A phenylalanine near the C-terminus of the target, an endonuclease or one domain of it, lies at the centre of the site considered here. Around it are helical leucine and isoleucine side chains and a strand carrying a glutamate. The binder is a nanobody, numbered sequentially along its chain rather than by an antibody convention. All structures and effects on binding are computed, not measured.

Target sequence: MTEDNKTTTWWVYFLRCNDNSLYAGVTTDIQRRIAEHNNSKLGAKYTRARRPVSLAYLEAADNKSSACKKEYQIRHLTKAKKEQLVSIFNHK

Starting nanobody: QLQLVESGGGLVQAGGSMRLSCAASGTFSGNPMGWHRQAPGKQRELVAKISFGGTYYDDSVKGRFTISRDNTKNTVYLQMNSLKVEDTAVYYCAALEWKGGMNIYWGQGTQVTVSS

Here is the predicted structure of the unmutated complex.
Amino acid sequence: MTEDNKTTTWWVYFLRCNDNSLYAGVTTDIQRRIAEHNNSKLGAKYTRARRPVSLAYLEAADNKSSACKKEYQIRHLTKAKKEQLVSIFNHK
Amino acid sequence: QLQLVESGGGLVQAGGSMRLSCAASGTFSGNPMGWHRQAPGKQRELVAKISFGGTYYDDSVKGRFTISRDNTKNTVYLQMNSLKVEDTAVYYCAALEWKGGMNIYWGQGTQVTVSS
């Protein structure tokens, strides 16, 4: 029996990029992932080209599957709806 | 569609306490919910937020206001203690629902007036 019930929080997020665009992603460790986006080759190609980036939106998900579904939904929002989500429920 | 109804506002003296309620017409467990406020001549601002990942408070209310949720009643509360005149505003409840896409709902607002 594995220890799969150890808590692993899945995060769905937007990052605000230097060109004012929003990048959507998922991770289990938001602070590590933001650092990767800003400082290392492990960041996404999109965000590496648009540094610095900052956390603009954060939502927890129950598991990886739910997180990926939510990430797909937020990534496919119009620009106006992404900005609305950030404006109303921002992290800061 | 989800409907939000705020209640509990009114007139209170500085230093007093008040509890706002936001009742939802449907289940919203885990979804982000928040309280915003708008003072005369100012933009609407986030006051407190509750979601699966925890709670958030604006610095101006931290330590004085508490957001909580009762999922059996589909209701979110804002307990406001040590109220100040600058807390005077219309308070709005907002909720995010993922149903056929992103839906954001607002209540009609409830007036909170803090007198000195």

In the starting complex, that phenylalanine, F89, touches binder P32 in CDR1, K49 in CDR2, and A94, L96 and I104 in CDR3. Each variant is built on and compared with the reference, the best design up to that point.

The first variant, G30D, changes a CDR1 glycine that has no consistent contact with the target. Predicted binding is essentially unchanged, and the starting design remains the reference. The aspartate likewise finds no lasting partner, and binder K49 loses its hydrogen bond to the backbone of target N90.

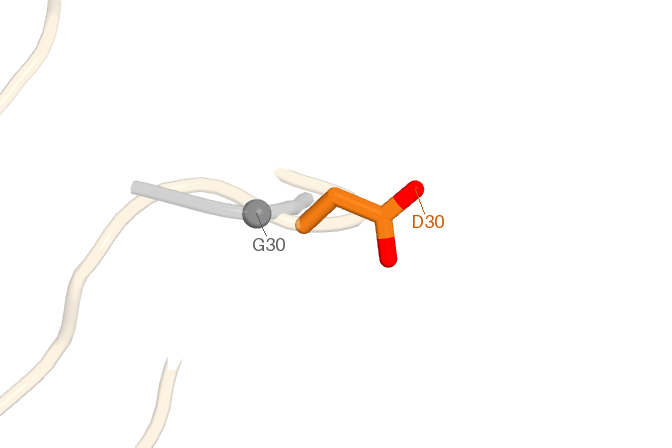
G30D, with the old residue gray and the new one orange; target residues, blue in close-ups, are too distant to appear here. Only one of the repeated predictions is pictured each time, with dashes for its possible hydrogen bonds; the text follows the consensus of the predictions, so the two can differ.

L96Y replaces a CDR3 leucine resting against target L85 and F89. Predicted binding is much weaker. The variant cannot be placed reliably on the target, but a larger ring with a polar tip plausibly fits this hydrophobic patch poorly.

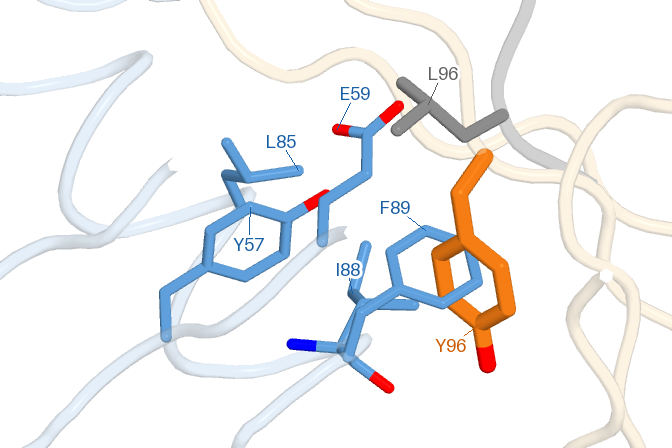
L96Y laid onto the reference pose, with target Y57, E59, L85, I88 and F89.

Nearby, A94M alters an alanine in contact with target F89. The substitution is predicted to be severely damaging. No dependable complex emerges, perhaps because methionine needs more room than exists beside the target's ring.

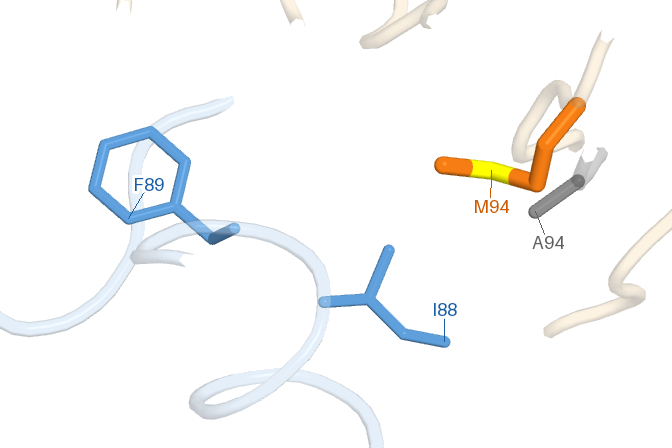
A94M beside target I88 and F89.

K49I+W98N changes both CDR2 and CDR3. The lysine lies against target F89 and hydrogen-bonds to the backbone of F89 and N90, while the tryptophan covers target Q73 and I74. The pair is far less likely to bind, by the model. Its placement is uncertain, and the loss of either set of contacts could be responsible.

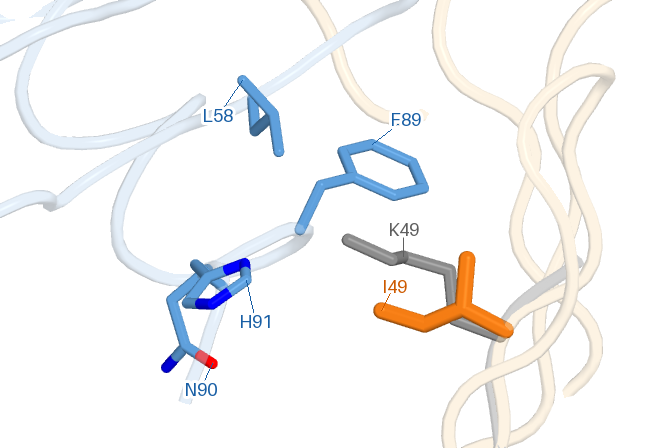
K49I laid onto the reference pose, with target L58, F89, N90 and H91.

W98Y exchanges the same tryptophan, on target Q73 and I74, for tyrosine. Predicted binding is stronger, and this variant becomes the reference. Y98 retains those contacts, adds packing against target E59 and K70, and hydrogen-bonds to E59, while binder N31 gains a hydrogen bond to K70. Tyrosine probably suits the spot because its ring can cover the helix while its hydroxyl reaches the strand's carboxylate.

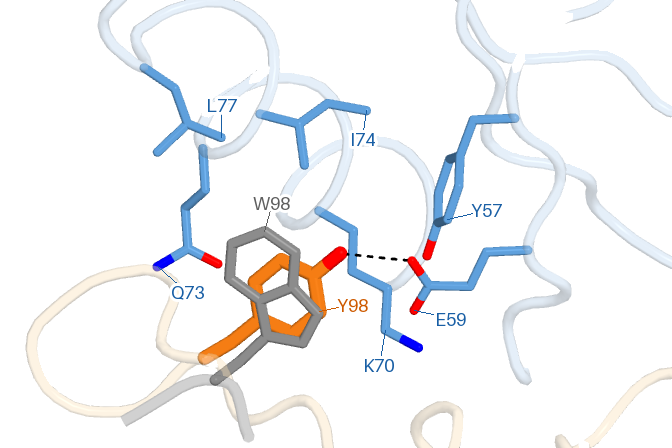
W98Y among target Y57, E59, K70, Q73, I74 and L77.

In CDR1, P32L replaces a proline that touches target E59 and F89. The predicted effect is negative. Leucine keeps only the F89 contact, and binder N31 and Y98 both disengage from target K70, although binder M102 gains packing against target K81. In this background, proline may help hold the loop toward K70.

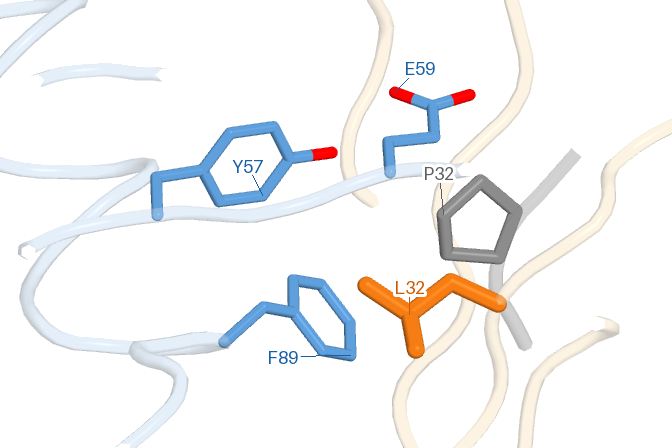
P32L with target Y57, E59 and F89.

G53F puts a ring on a CDR2 glycine that only grazes target W11 and A60. By the model, binding becomes much less likely. With no trustworthy pose, the cause is conjectural: the ring may collide with the target, or the turn may need glycine's backbone freedom.

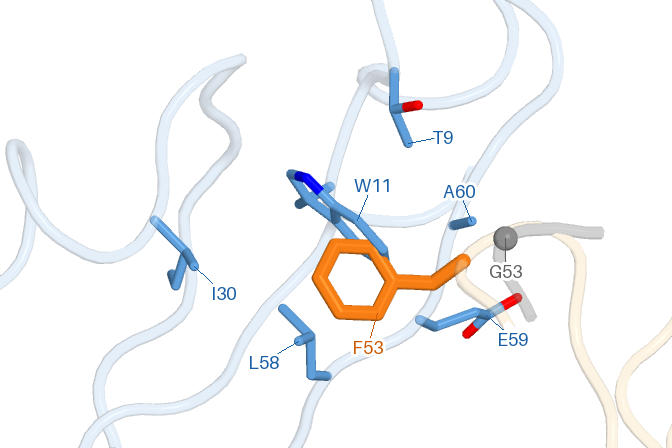
G53F laid onto the reference pose, near target T9, W11, L58, E59 and A60.

Y98S shortens the tyrosine that hydrogen-bonds to target E59 and lies against E59, K70, Q73 and I74. The predicted effect is strongly negative, and no binding mode is well defined. Serine has a hydroxyl too, but presumably lacks the reach and surface to span strand and helix.

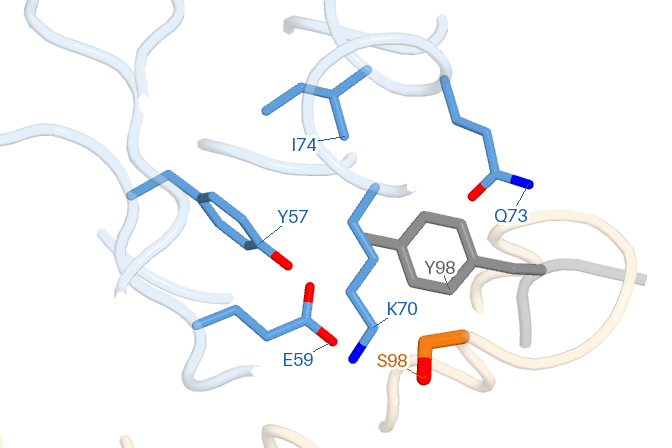
Y98S with target Y57, E59, K70, Q73 and I74.

F52G removes a CDR2 ring that, in the current reference, lies along target A60, A61 and D62. Predicted binding is weaker. Glycine merely brushes A60, so lost contact surface is a likely cause, perhaps compounded by a looser loop.

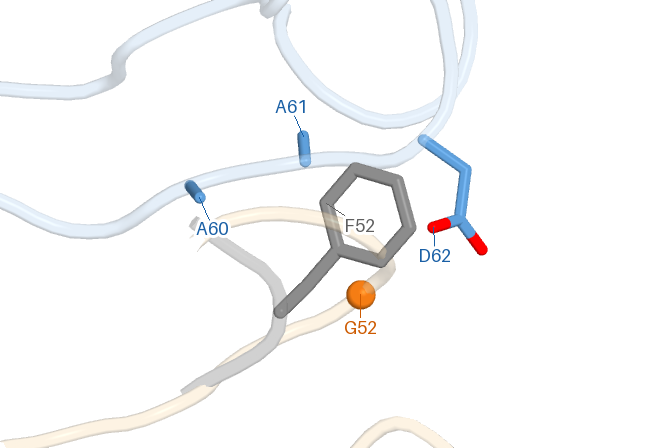
F52G beside target A60, A61 and D62.

P32I returns to the proline on target E59 and F89 and is predicted to be damaging. Isoleucine keeps both contacts and adds target Y57, so the contacts do not account for the result.

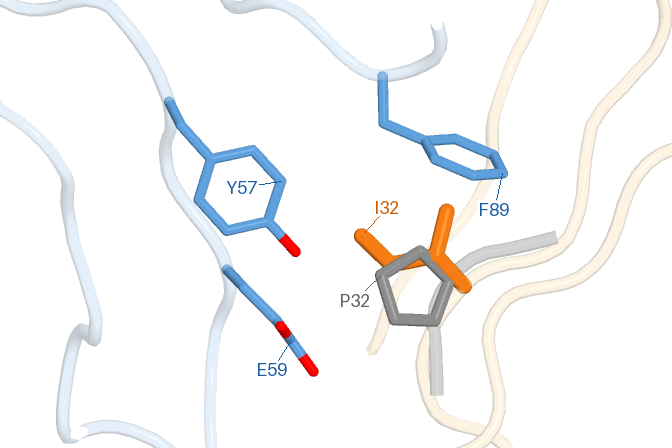
P32I with target Y57, E59 and F89.

Y98R places a positive charge where tyrosine links target E59 to K70, Q73 and I74. This variant is less likely to bind, by the model. Arginine forms a salt bridge with E59 and a hydrogen bond to Q73, but it leaves I74 and sits close to the positive K70, which loses its bond to binder N31. Repulsion and lost ring packing probably outweigh the new ion pair.

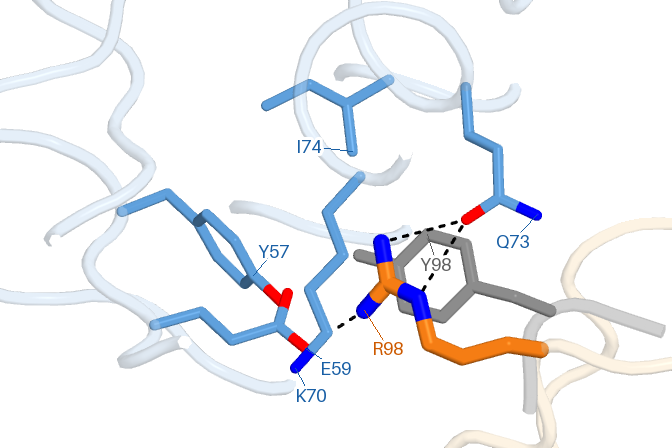
Y98R among target Y57, E59, K70, Q73 and I74.

L96I+Y98L alters the leucine on target L85 and F89 together with the tyrosine bonded to target E59. Predicted binding is far weaker, and no credible complex results. Leucine cannot supply the tyrosine's hydrogen bond, and isoleucine's branching may fit poorly at 96, but their contributions cannot be separated.

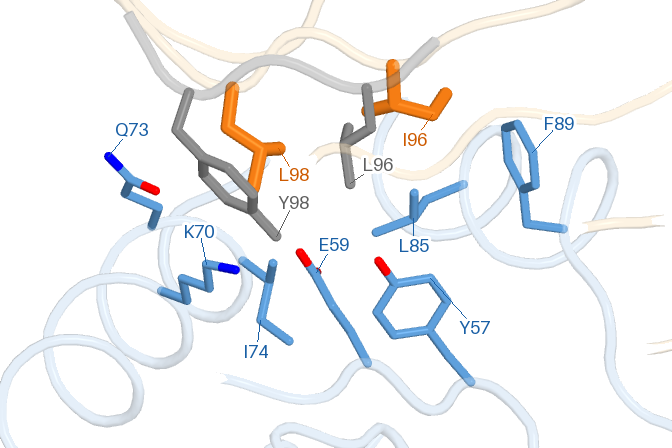
L96I+Y98L with target E59, K70, Q73, I74, L85 and F89.

P32I+F52Y changes the proline on target E59 and F89 and the phenylalanine along target A60, A61 and D62. The combination has a negative predicted effect. I32 keeps the proline's partners and binder N31 gains a hydrogen bond to E59, but Y52 retains only D62. Because P32I is unfavorable alone, the tyrosine's share is unclear.

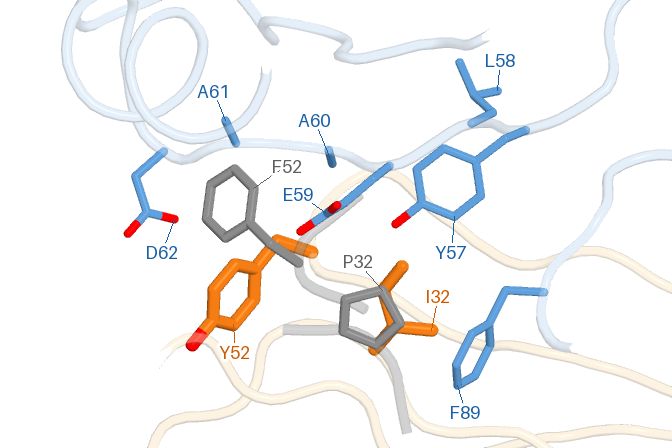
P32I+F52Y with target Y57 through D62 and F89.

G54V+M102V is also built on the W98Y design. G54 in CDR2 has no persistent contact, whereas M102 in CDR3 touches target L77 and L85 and makes a backbone hydrogen bond to target K81. The pair is predicted to be advantageous, and both substitutions are carried forward. V102 keeps that bond and sits against target Q73 and L77, while V54 just reaches target H91. A compact side chain may suit the helical surface at 102, though neither substitution is tested alone.

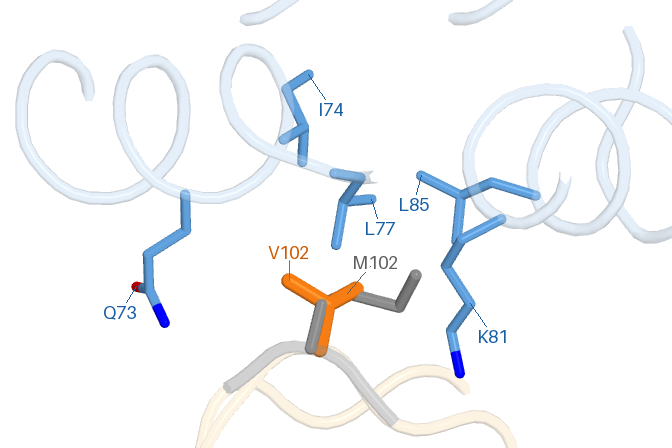
M102V with target Q73, I74, L77, K81 and L85.

S51H enlarges a CDR2 serine in faint contact with target L58, E59 and A60. It is predicted to be highly damaging. The model settles on no reliable arrangement, possibly because an imidazole ring cannot fit so near the strand.

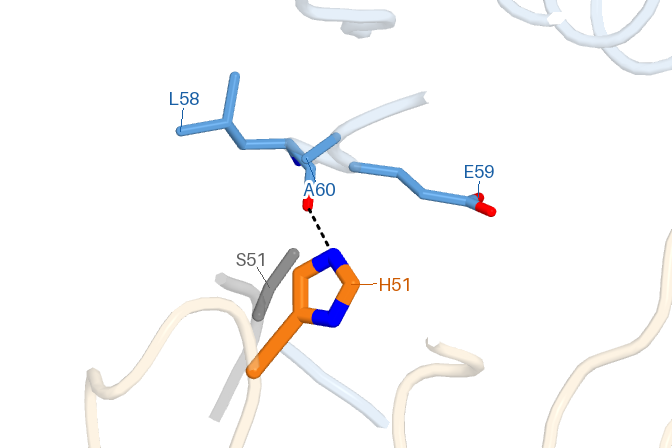
S51H beside target L58, E59 and A60.

G30Y+Y98R replaces a glycine that now skims target A60 and the tyrosine spanning target E59, K70, Q73 and I74. The model finds this variant far less likely to bind and leaves its pose unresolved. Y98R is already unfavorable in an earlier background, and bulk at 30 may add to the cost.

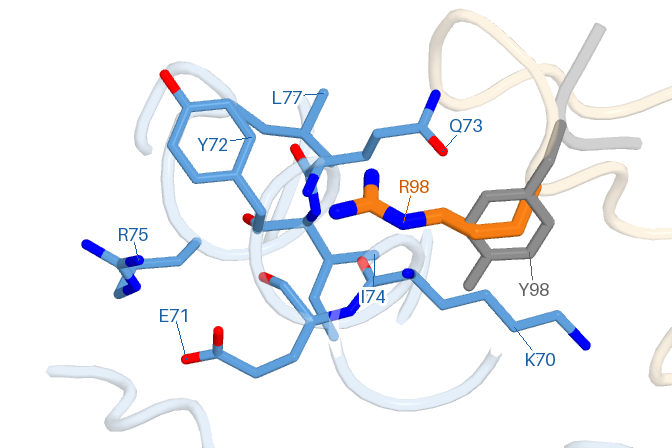
Y98R laid onto the reference pose, with target K70 through R75 and L77.

F52S substitutes serine for the CDR2 phenylalanine, which in this reference contacts target T9 and A60. Predicted binding is stronger, making this the new reference. S52 fits against target A60, A61 and D62, hydrogen-bonding to the backbone of A60 and D62 and to the D62 side chain. Binder K49 gains a bond to the target L58 backbone, binder V54 meets A60, and the binder G30 backbone replaces N31 as a partner of target K70. A small hydroxyl side chain probably allows close polar pairing that neither glycine nor a ring offers.

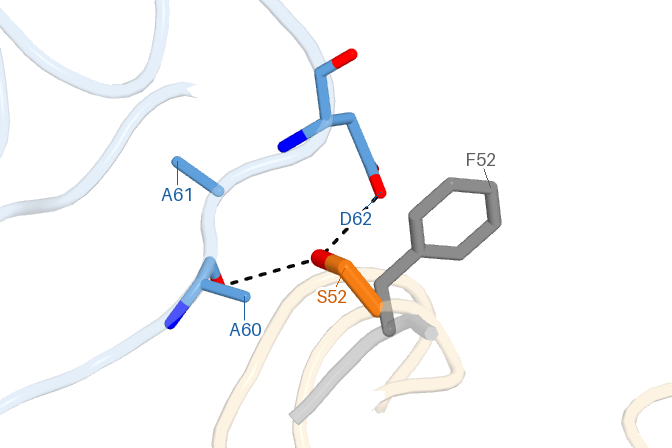
F52S, with the old binder laid onto the new pose, beside target A60, A61 and D62.

G30D+P32L changes the glycine whose backbone now bonds to target K70 and the proline that now rests on target E59. The predicted effect is positive, and both substitutions are kept. D30 preserves the backbone bond, adds a salt bridge with K70, and hydrogen-bonds to target S66 and the D62 backbone, despite the like charge of D62. L32 contacts target Y57, E59 and F89, and binder H36 also reaches F89. Tested singly in earlier backgrounds, G30D is neutral and P32L unfavorable. The two may therefore cooperate, or the intervening substitutions may have positioned CDR1 where they can be useful.

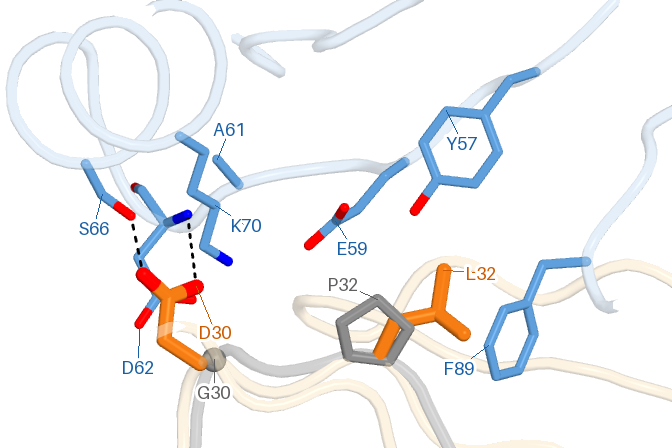
G30D+P32L with target Y57, E59, A61, D62, S66, K70 and F89.

The best design overall carries G30D+P32L+F52S+G54V+W98Y+M102V. Its predicted binding is far stronger than that of the start, and its interface is modelled with confidence.

Final nanobody: QLQLVESGGGLVQAGGSMRLSCAASGTFSDNLMGWHRQAPGKQRELVAKISSGVTYYDDSVKGRFTISRDNTKNTVYLQMNSLKVEDTAVYYCAALEYKGGVNIYWGQGTQVTVSS

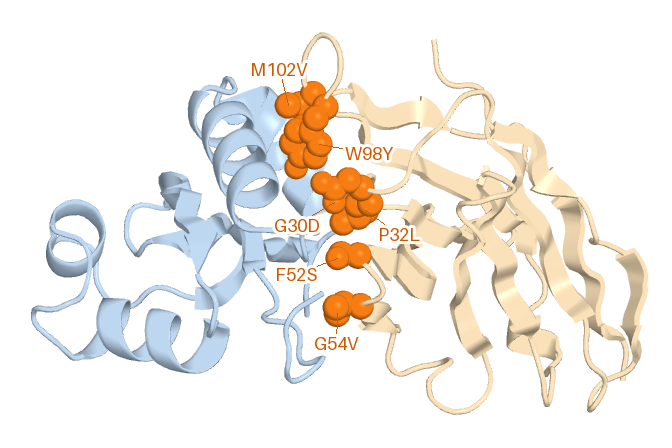
The final complex, with the target pale blue, the binder pale orange, and side chains that differ from the start as orange spheres.

Against this target, the predictions favor a closely fitted hydrophobic surface over target L85, I88 and F89. Binder A94, L96 and I104 supply it, supported by framework H36, L46 and W106. At binder position 98 they favor tyrosine, which both bonds to target E59 and covers the helix from K70 to I74. Tryptophan, arginine and especially serine do less well.

Along target L58 to D62, the predictions favor hydrogen bonds to exposed backbone, made by binder K49 and the small serines at 51 and 52, with glycine retained at 53. Valines at binder 54 and 102 are favored as a pair. So are an aspartate at 30, facing target K70, and a leucine at 32, facing target F89, although that benefit appears only with the other substitutions in place.

The predictions disfavor added bulk at binder 51, 53, 94 and 96, complete removal of the side chain at 52, and a positive charge at 98, where reaching target E59 also means approaching K70.